Antibody substitutions at a strand-and-loop site on a bacterial cupin

The target was a bacterial cupin, possibly one domain of a larger protein: MRPGELSDSESKPEARLRAEGLDPSAWSNGPGERYDAHVHGYDKVIVVDTGSIAFGLPEWNEVVDLVAGDRLELPAATRHDAVVGPLGVRCLEAHLPAGSLRAVVHRPAGGW

The starting binder was an antibody Fv: VH: EVQLQQSGPELVKPGASVKVSCKASGYTSKYGAYYWVKQNHGESLEWIAYIVTYSGRSFYNQKFQGKATVTLDKSSSTAFMHLNSLTSEDSAVYYCARGETGPEFWGQGTLVTVSA VL: QAVVTQESALTTSPGETVTLTCRSSTGAVTEGNFANWVQEKPDHLFSGLIGVTNKRFPGVPARFSGSLTGDKAVLTITGAQTEDEAIYFCALPIDNQLVFGGGTKLTVL

Predicted starting complex, target first:
Amino acid sequence: MRPGELSDSESKPEARLRAEGLDPSAWSNGPGERYDAHVHGYDKVIVVDTGSIAFGLPEWNEVVDLVAGDRLELPAATRHDAVVGPLGVRCLEAHLPAGSLRAVVHRPAGGW
Amino acid sequence: EVQLQQSGPELVKPGASVKVSCKASGYTSKYGAYYWVKQNHGESLEWIAYIVTYSGRSFYNQKFQGKATVTLDKSSSTAFMHLNSLTSEDSAVYYCARGETGPEFWGQGTLVTVSA
Amino acid sequence: QAVVTQESALTTSPGETVTLTCRSSTGAVTEGNFANWVQEKPDHLFSGLIGVTNKRFPGVPARFSGSLTGDKAVLTITGAQTEDEAIYFCALPIDNQLVFGGGTKLTVL
């Protein structure tokens, strides 16, 4: 039995992140749940496994809606808020040392 | 008191298009979604689409891809659903609903009748 | 292709406890499905009762409760009232679609 075959429930994005050398963890939340604007001292990669979540980037007056398969790269100290979509969300999140990511990047499914 | 007021009934010929409006009043949050739902004469409800108010992004039932287009005017708190290329199978009552965590508040329905 | 199944009709009496069920063709209904319950009263008067499995919307009477039992979402009406005579729909997020059940017609005699 190979590593990774212990989890038939391991999602394809989870396996892809591990293949990049990232250590993803999963989290979920229900429709309409909100995350107040905040910053963090590490770089963050977020991939949506199921559902959707909208991230607000108030410093750019933009909202990025992530759907299944989409990836968001958030450098440290990027202010952001979020609201979970109408069908809930399951996300995979991995952290990186600050300075690993150069910019906020949204990568649609199929583009990573 | 939250109210969703839908536009009035439509009687149209096959091949026509209609645009149904849904104006929310008393609802002050910038969050949530508008939901569009079809009910055929006493049959089950079919979800058509929803549009997320924070992002403006719309999501569709596969069966209604190409049939329905939903939009939102945030400044007037009004959602719209456009149905094109109507056939008799599109005759139904169409509802809008709104809520932060699900379809909490419902409009009164808009009867669309497609008759040759 | 997912099908959401409910009882077609149930009959109860005022003061009785009645349970309505909601099951999915794709598997067990879990908290990750965020089940919704919607009431249709006569003359097409729709209102949401419960979202996220068990969260009553504001103004919904406490006699309505949502839960998961076995593989199903369940709506329980504890102490049914005559005005509860209605059609009750469940709706489940499944595979990025919102899928309504066929509705349960509840008669209160």
């Amino acid at each position: 039995m190979r590593p990774g075959e212990l989890s038939d429930s391991e999602s394809k994005p989870e396996a892809r992140l591990r293949a990049e050398g990232l250590d993803p963890s999963a989290w979920s939340n229900g429709p309409g749940e909100r995350y107040d604007a905040h910053v963090h001292g590490y770089d963050k990669v977020i991939v949506v496994d199921t559902g959707s979540i909208a991230f607000g980037l108030p410093e750019w007056n933009e909202v990025v809606d992530l759907v299944a398969g989409d990836r968001l790269e958030l450098p440290a100290a990027t202010r952001h808020d979020a609201v979970v979509g109408p069908l809930g969300v399951r996300c995979l999140e991995a952290h990186l040392p600050a300075g690993s990511l150069r910019a906020v990047v949204h990568r649609p499914a199929g583009g990573w | 008191e939250v109210q969703l007021q839908q536009s009035g009934p439509e009687l149209v010929k096959p091949g026509a298009s209609v645009k149904v409006s849904c104006k929310a009043s008393g609802y002050t949050s910038k969050y949530g979604a508008y939901y569009w739902v079809k009910q055929n004469h006493g049959e089950s409800l079919e979800w058509i689409a929803y549009i997320v108010t924070y992002s403006g992004r719309s999501f569709y039932n596969q069966k209604f891809q190409g049939k329905a287009t939903v939009t939102l005017d945030k400044s007037s708190s009004t959602a719209f659903m456009h149905l094109n290329s109507l056939t008799s199978e599109d005759s139904a009552v169409y509802y809008c609903a709104r809520g932060e965590t699900g379809p909490e508040f419902w409009g009164q329905g808009t009867l669309v009748t497609v008759s040759a | 292709q997912a099908v959401v199944t409910q009882e077609s009709a149930l009959t109860t009496s005022p003061g009785e406890t009645v349970t309505l069920t909601c099951r999915s063709s794709t598997g067990a209904v879990t908290e990750g499905n965020f089940a919704n319950w919607v009431q249709e009263k006569p003359d097409h008067l729709f209102s949401g009762l419960i979202g996220v499995t068990n969260k009553r919307f504001p103004g919904v009477p406490a006699r309505f409760s949502g839960s998961l039992t076995g593989d199903k979402a369940v709506l329980t009406i504890t102490g049914a009232q005559t005005e509860d005579e209605a059609i009750y729909f469940c709706a489940l997020p499944i595979d990025n679609q919102l899928v309504f059940g066929g509705g349960t017609k509840l008669t209160v005699l």

The site combined a strand surface carrying Arg34, Ser52, Val63, Asp65, Val67, Asp81 and Val83 with loops around Pro31, Gly51, Pro86 and Leu87. Antibody residues are marked HC (heavy chain) or LC (light chain), while unmarked residues belong to the target. Numbering runs sequentially along each chain. Initially, HC CDR-H2 lay across the strands, and both chains met the Pro86–Leu87 loop.

All structures and effects on binding here were predicted by computer, and none was measured at the bench. Each variant was built on and compared with the reference, meaning the best design up to that point.

Variant 1. HC Y54P, in CDR-H2, was predicted to bind far worse. HC Tyr54 had rested against Gly56, Val63 and Val83 and hydrogen-bonded to Asp81. With proline, no reliable binding arrangement emerged. Proline lacks both the reach and the polar tip of tyrosine, and its restricted backbone may also have distorted the loop.

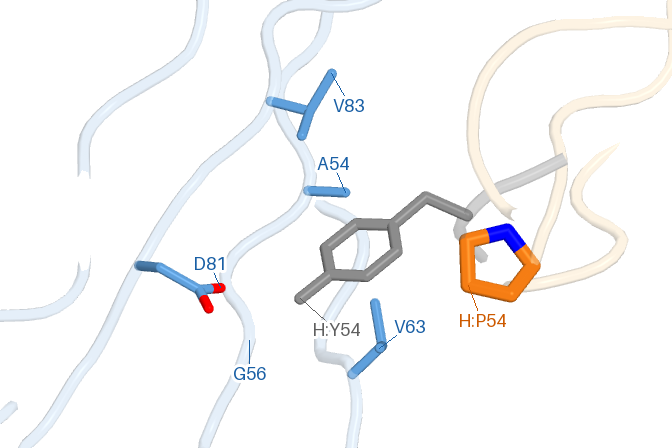
HC Y54P near Val63, Asp81 and Val83, with the old side chain in gray, the new one in orange and target residues in blue. The close-ups each come from a single predicted structure, whose polar contacts are dashed; a bond that most other predictions lack is treated as absent in the text.

Variant 2. With HC S55K, next along the loop, the modelled interaction got much weaker. HC Ser55 had sat against Asp65 and hydrogen-bonded to it, whereas the lysine variant could not be placed with confidence. A positive charge beside aspartate looks attractive, but this close approach probably called for a shorter side chain.

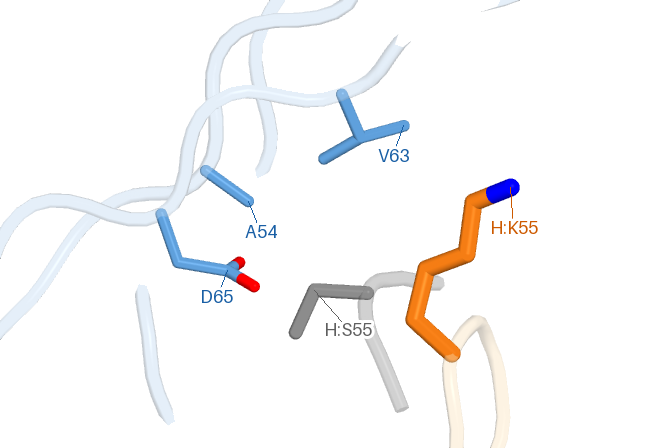
HC S55K beside Ala54, Val63 and Asp65.

Variant 3. HC R57K/LC P93I, in CDR-H2 and CDR-L3, was disfavored by the calculation. HC Lys57 kept arginine's contact with Asp65 but missed Val67. LC Ile93 still met Leu87, yet LC Leu98 lost that contact and LC Asn96 lost its hydrogen bond to the Gly51 backbone. Replacing a rigid proline may have unsettled CDR-L3, although either substitution could have been responsible.

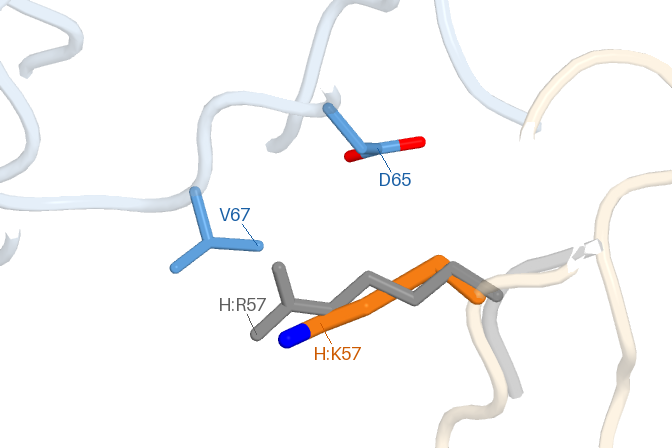
HC R57K next to Asp65 and Val67.

Variant 4. HC F59I/LC F34L, in CDR-H2 and CDR-L1, was predicted to be severely damaging. HC Phe59 had covered Ser52 and Val67, while LC Phe34 had bridged Gly30–Pro31 and Leu87–Gly88. The variant's position on the target was uncertain. Flat rings lie well against glycine and proline, so smaller, branched replacements plausibly fitted less closely, but their effects were not separated.

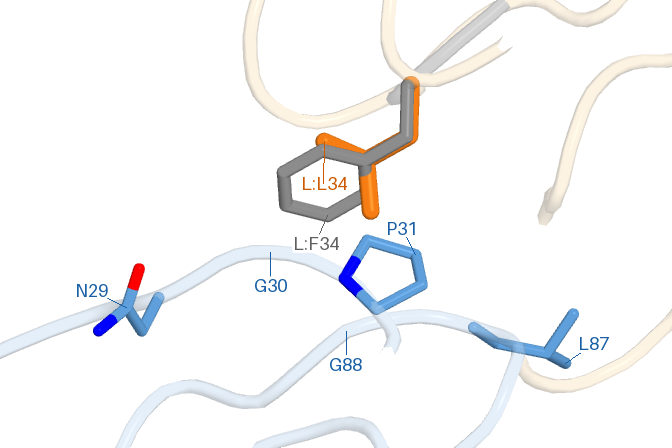
LC F34L near Gly30, Pro31, Leu87 and Gly88, with the variant superimposed on the reference pose.

Variant 5. LC L98F, in CDR-L3, left predicted binding about the same. Phenylalanine took over leucine's hydrophobic contact with Leu87, so the extra bulk apparently fitted without adding much. The hydrogen bond from LC Asn96 to Gly51 disappeared at no evident net cost. The starting design remained the reference.

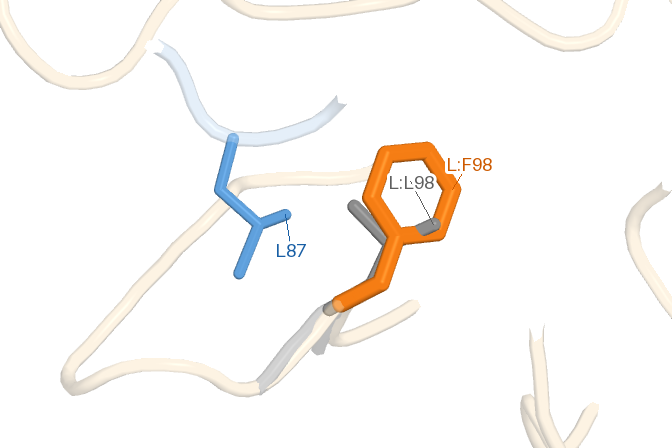
LC L98F alongside Leu87.

Variant 6. For HC S55T/LC F34Y, predicted binding was stronger. LC Tyr34 preserved the ring's contacts, reached Asn29 and hydrogen-bonded to its backbone. HC Thr55 stayed against Asp65 without serine's hydrogen bond, while HC Arg57 gained a salt bridge to that aspartate. Meanwhile, HC Tyr54 let go of Gly56 and Asp81, and HC Phe59 of Ser52. The new polar contacts may have outweighed those losses, though neither substitution could be credited alone. Both entered the reference.

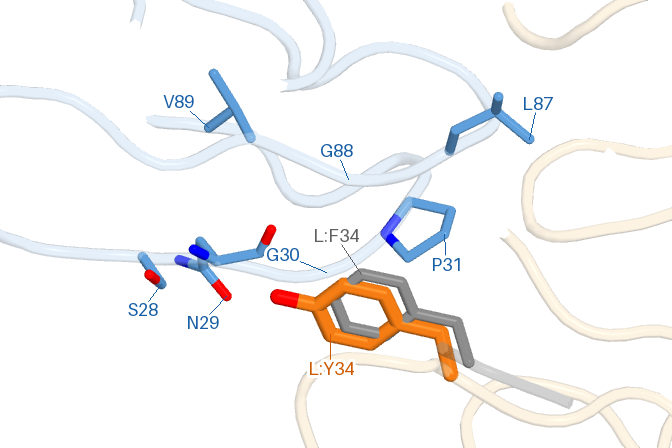
LC F34Y among Asn29, Gly30, Pro31, Leu87 and Gly88.

Variant 7. LC G32N, in CDR-L1, was predicted to be advantageous and was carried forward. Glycine had made no consistent target contact, and asparagine only grazed Ser28. So faint a contact hardly explained the gain. Replacing a flexible glycine may have steadied the loop.

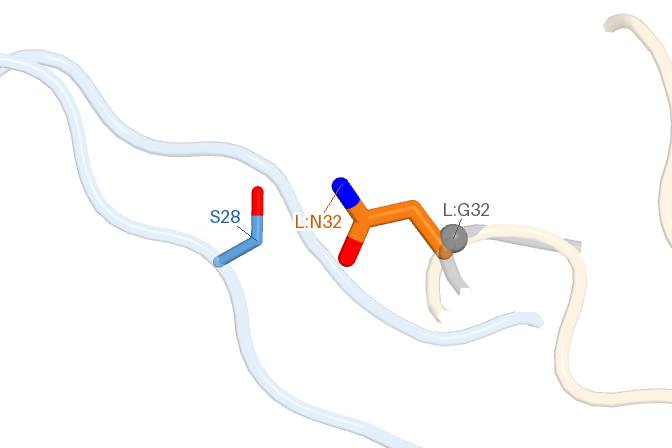
LC G32N near Ser28.

Variant 8. LC Y34F/P93T made the modelled interaction much weaker. LC Phe34 gave up the hydrogen bond to Asn29 but kept the surrounding contacts and added Leu87. LC Thr93 touched Leu87 as proline had, yet LC Leu98 lost Leu87 and HC Tyr35 lost Pro86. The grip on that target loop appeared to loosen, perhaps because threonine supported CDR-L3 differently.

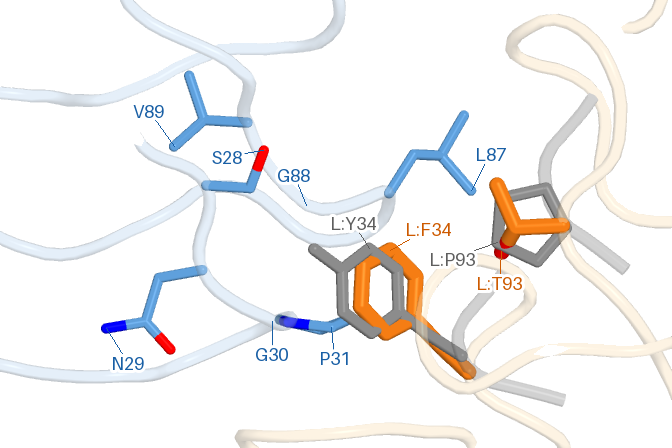
LC Y34F/P93T with Asn29, Gly30, Pro31, Leu87 and Gly88.

Variant 9. LC A35P, in CDR-L1, was predicted to be tolerated, with no real change. Neither alanine nor proline made lasting contact with the target, which was consistent with the neutral result. The reference kept alanine.

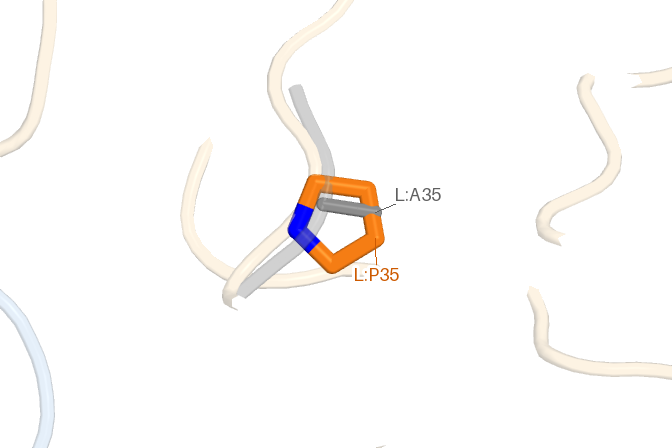
LC A35P, with no target residue close enough to be shown.

Variant 10. HC Y35R/V52I, in CDR-H1 and CDR-H2, was predicted to bind worse. Both original residues had pressed against Pro86. HC Ile52 continued to do so, but HC Arg35 only brushed it. Trading an aromatic face for a flexible, charged chain beside a nonpolar proline was the likelier cause, though it was not tested alone.

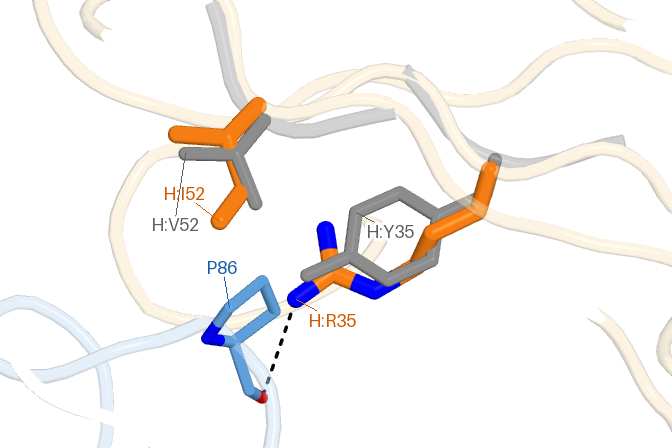
HC Y35R/V52I around Pro86.

Variant 11. With HC Y54R/P103L, in CDR-H2 and CDR-H3, the modelled interaction got stronger. HC Tyr54 had been touching Ala54, Val63 and Val83. Arginine retained Val63 and formed a salt bridge with Asp81, a good match for its nonpolar stem and charged tip. HC Thr55 gained contact with Val63 and a hydrogen bond to Asp65, and HC Arg57 hydrogen-bonded to Ser52, although HC Phe59 left Val67. Neither residue at HC position 103 engaged the target consistently, but an indirect contribution remained possible. Both substitutions joined the reference.

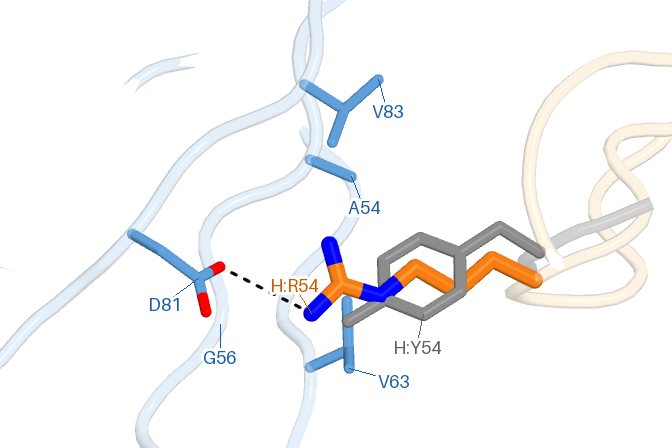
HC Y54R facing Ala54, Val63, Asp81 and Val83.

Variant 12. HC Y35L/LC N96V, in CDR-H1 and CDR-L3, was strongly disfavored by the calculation. It removed both the ring against Pro86 and the amide that hydrogen-bonded to the Gly51 backbone, and no dependable complex was predicted. Valine's side chain cannot make that bond, and leucine may have covered the proline poorly.

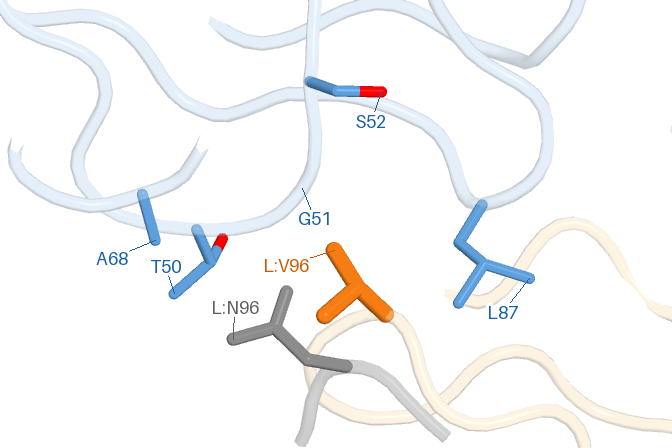
LC N96V near Gly51, Ser52 and Leu87, with the variant overlaid on the reference pose.

Variant 13. For HC T55W/LC P93L, predicted binding was far weaker. HC Thr55 had fitted against Val63 and hydrogen-bonded to Asp65, while LC Pro93 had met Leu87. The variant found no convincing placement. Tryptophan probably crowded a spot suited to small residues, and losing the proline may have added to the damage.

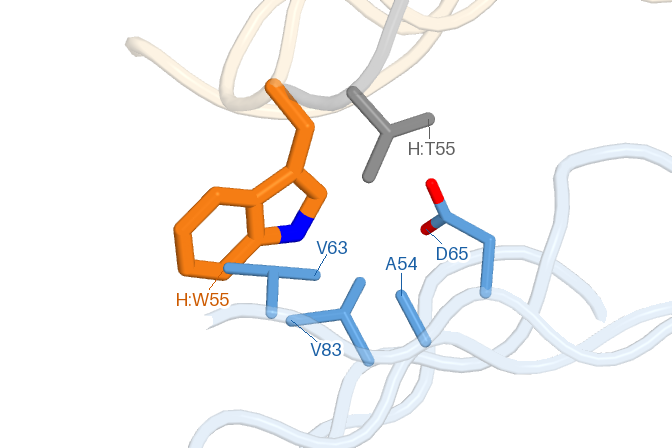
HC T55W beside Val63, Asp65 and Val83.

Variant 14. HC E100W/LC N96F, in CDR-H3 and CDR-L3, was predicted to bind much worse. In the reference, HC Glu100 formed a salt bridge with Arg34 and LC Asn96 bonded to Gly51. Bulky aromatics could reproduce neither interaction and may have clashed, but the predicted complex was too uncertain to show which mattered more.

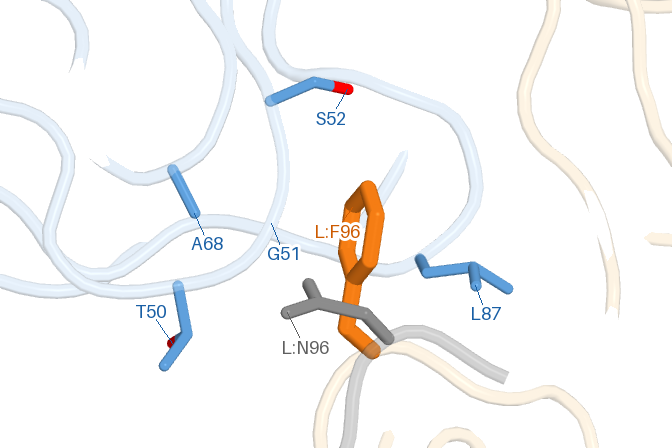
LC N96F near Thr50, Gly51, Ser52 and Leu87.

Variant 15. HC R57L/LC N32I made little difference to predicted binding and was not kept. HC Leu57 still touched Asp65 and Val67 but lacked arginine's salt bridge and its hydrogen bond to Ser52. LC Ile32 skimmed Ser28, like asparagine. The salt bridges to Asp81 and Arg34 also vanished, as did the contact between HC Thr101 and Pro31. The contacts did not explain why so many losses cost so little.

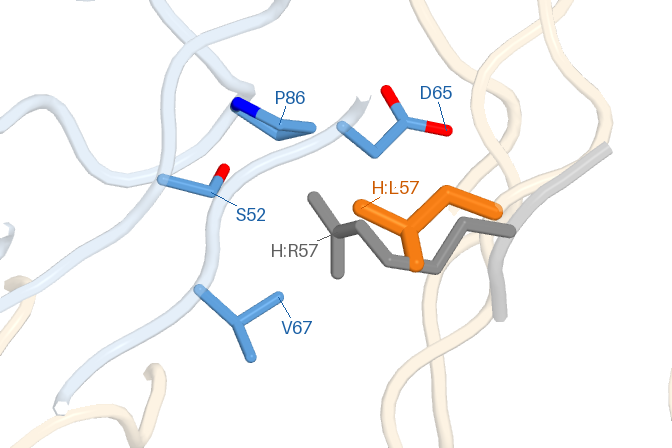
HC R57L with Ser52, Asp65 and Val67.

Variant 16. HC Y35I/T101S, in CDR-H1 and CDR-H3, weakened the modelled interaction. HC Ile35 no longer held Pro86, and HC Ser101, a methyl group smaller than threonine, only just reached Pro31. Reduced nonpolar coverage of both prolines was a plausible cause.

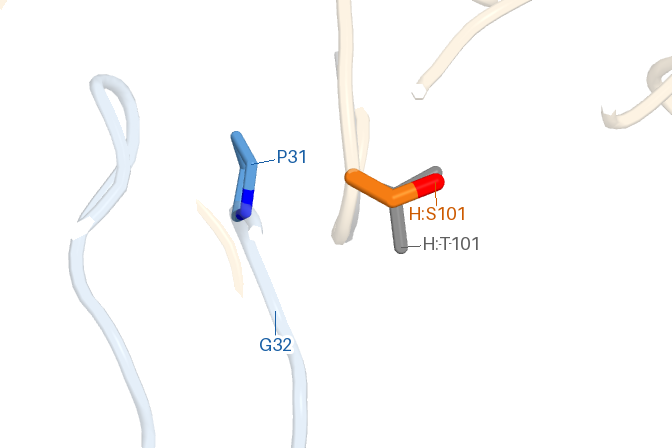
HC T101S near Pro31 and Gly32.

Variant 17. HC T55K/LC N96I was predicted to be highly damaging. HC Lys55 still touched Val63 and Asp65, but its hydrogen bond went to the Val63 backbone instead of Asp65. HC Arg57 lost its polar links to Ser52 and Asp65, and LC Ile96 exchanged the Gly51 bond for a glancing contact with Leu87. New contacts from HC Phe59 to Val67 and LC Tyr34 to Leu87 did not compensate. As with HC S55K, lysine seemed too long here, though both substitutions may have contributed.

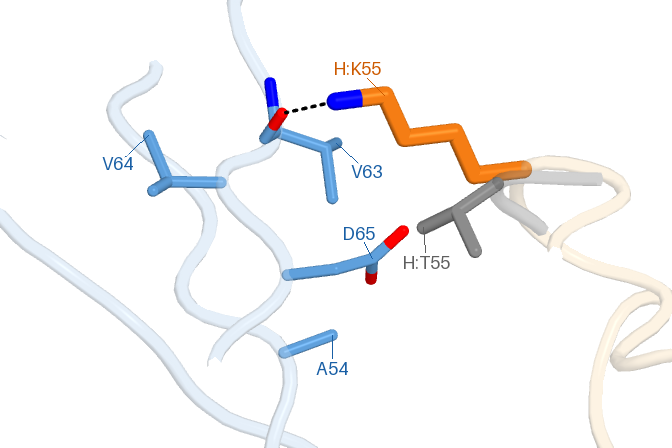
HC T55K beside Val63, Val64 and Asp65.

Variant 18. With HC Y35F/LC Y34F, predicted binding was essentially unchanged, and the reference stood. Both rings kept their nonpolar contacts, although the Asn29 hydrogen bond went, HC Arg54 left Val63 and HC Thr101 left Pro31. The rings therefore seemed to matter more than their hydroxyls. This also cast suspicion on LC P93T in variant 8, though the reference had changed since then.

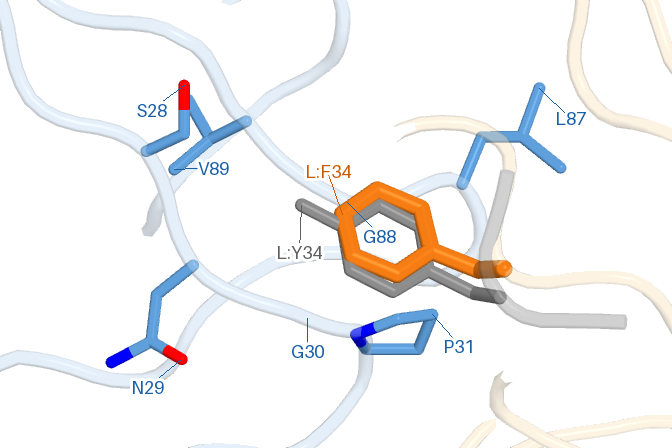
LC Y34F among Asn29, Gly30, Pro31 and Gly88.

The best design overall was variant 11, carrying HC Y54R/S55T/P103L and LC G32N/F34Y. It had a confidently modelled interface and was predicted to bind far better than the starting Fv: VH: EVQLQQSGPELVKPGASVKVSCKASGYTSKYGAYYWVKQNHGESLEWIAYIVTRTGRSFYNQKFQGKATVTLDKSSSTAFMHLNSLTSEDSAVYYCARGETGLEFWGQGTLVTVSA VL: QAVVTQESALTTSPGETVTLTCRSSTGAVTENNYANWVQEKPDHLFSGLIGVTNKRFPGVPARFSGSLTGDKAVLTITGAQTEDEAIYFCALPIDNQLVFGGGTKLTVL

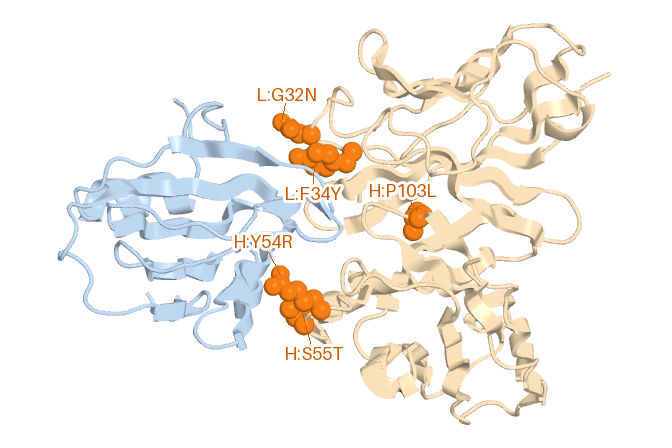
The final complex, with the target in pale blue, the antibody in pale orange and side chains that differ from the start as orange spheres.

On this target's loops, the predictions favored aromatic rings, either tyrosine or phenylalanine, at HC 35 against Pro86 and at LC 34 against Gly30–Pro31. HC Ala33, Tyr50 and Val52 completed the surface around Pro86, while LC Pro93 and leucine or phenylalanine at LC 98 met Leu87. HC Tyr31 covered Arg34 and Val83.

On the strands, the favored arrangement placed arginine at HC 54 toward Asp81, a small hydroxyl-bearing residue at HC 55 against Asp65, and arginine at HC 57 across Ser52, Asp65 and Val67. HC Glu100 complemented Arg34. These salt bridges did not appear indispensable, since variant 15 held level without them.

The clearest substitutions to avoid were proline at HC 54 and lysine at HC 55. The calculation also disfavored every variant that removed the ring at HC 35 or LC 34, replaced LC Pro93, or put a hydrophobic residue in place of LC Asn96 near Gly51, although that evidence came entirely from paired substitutions.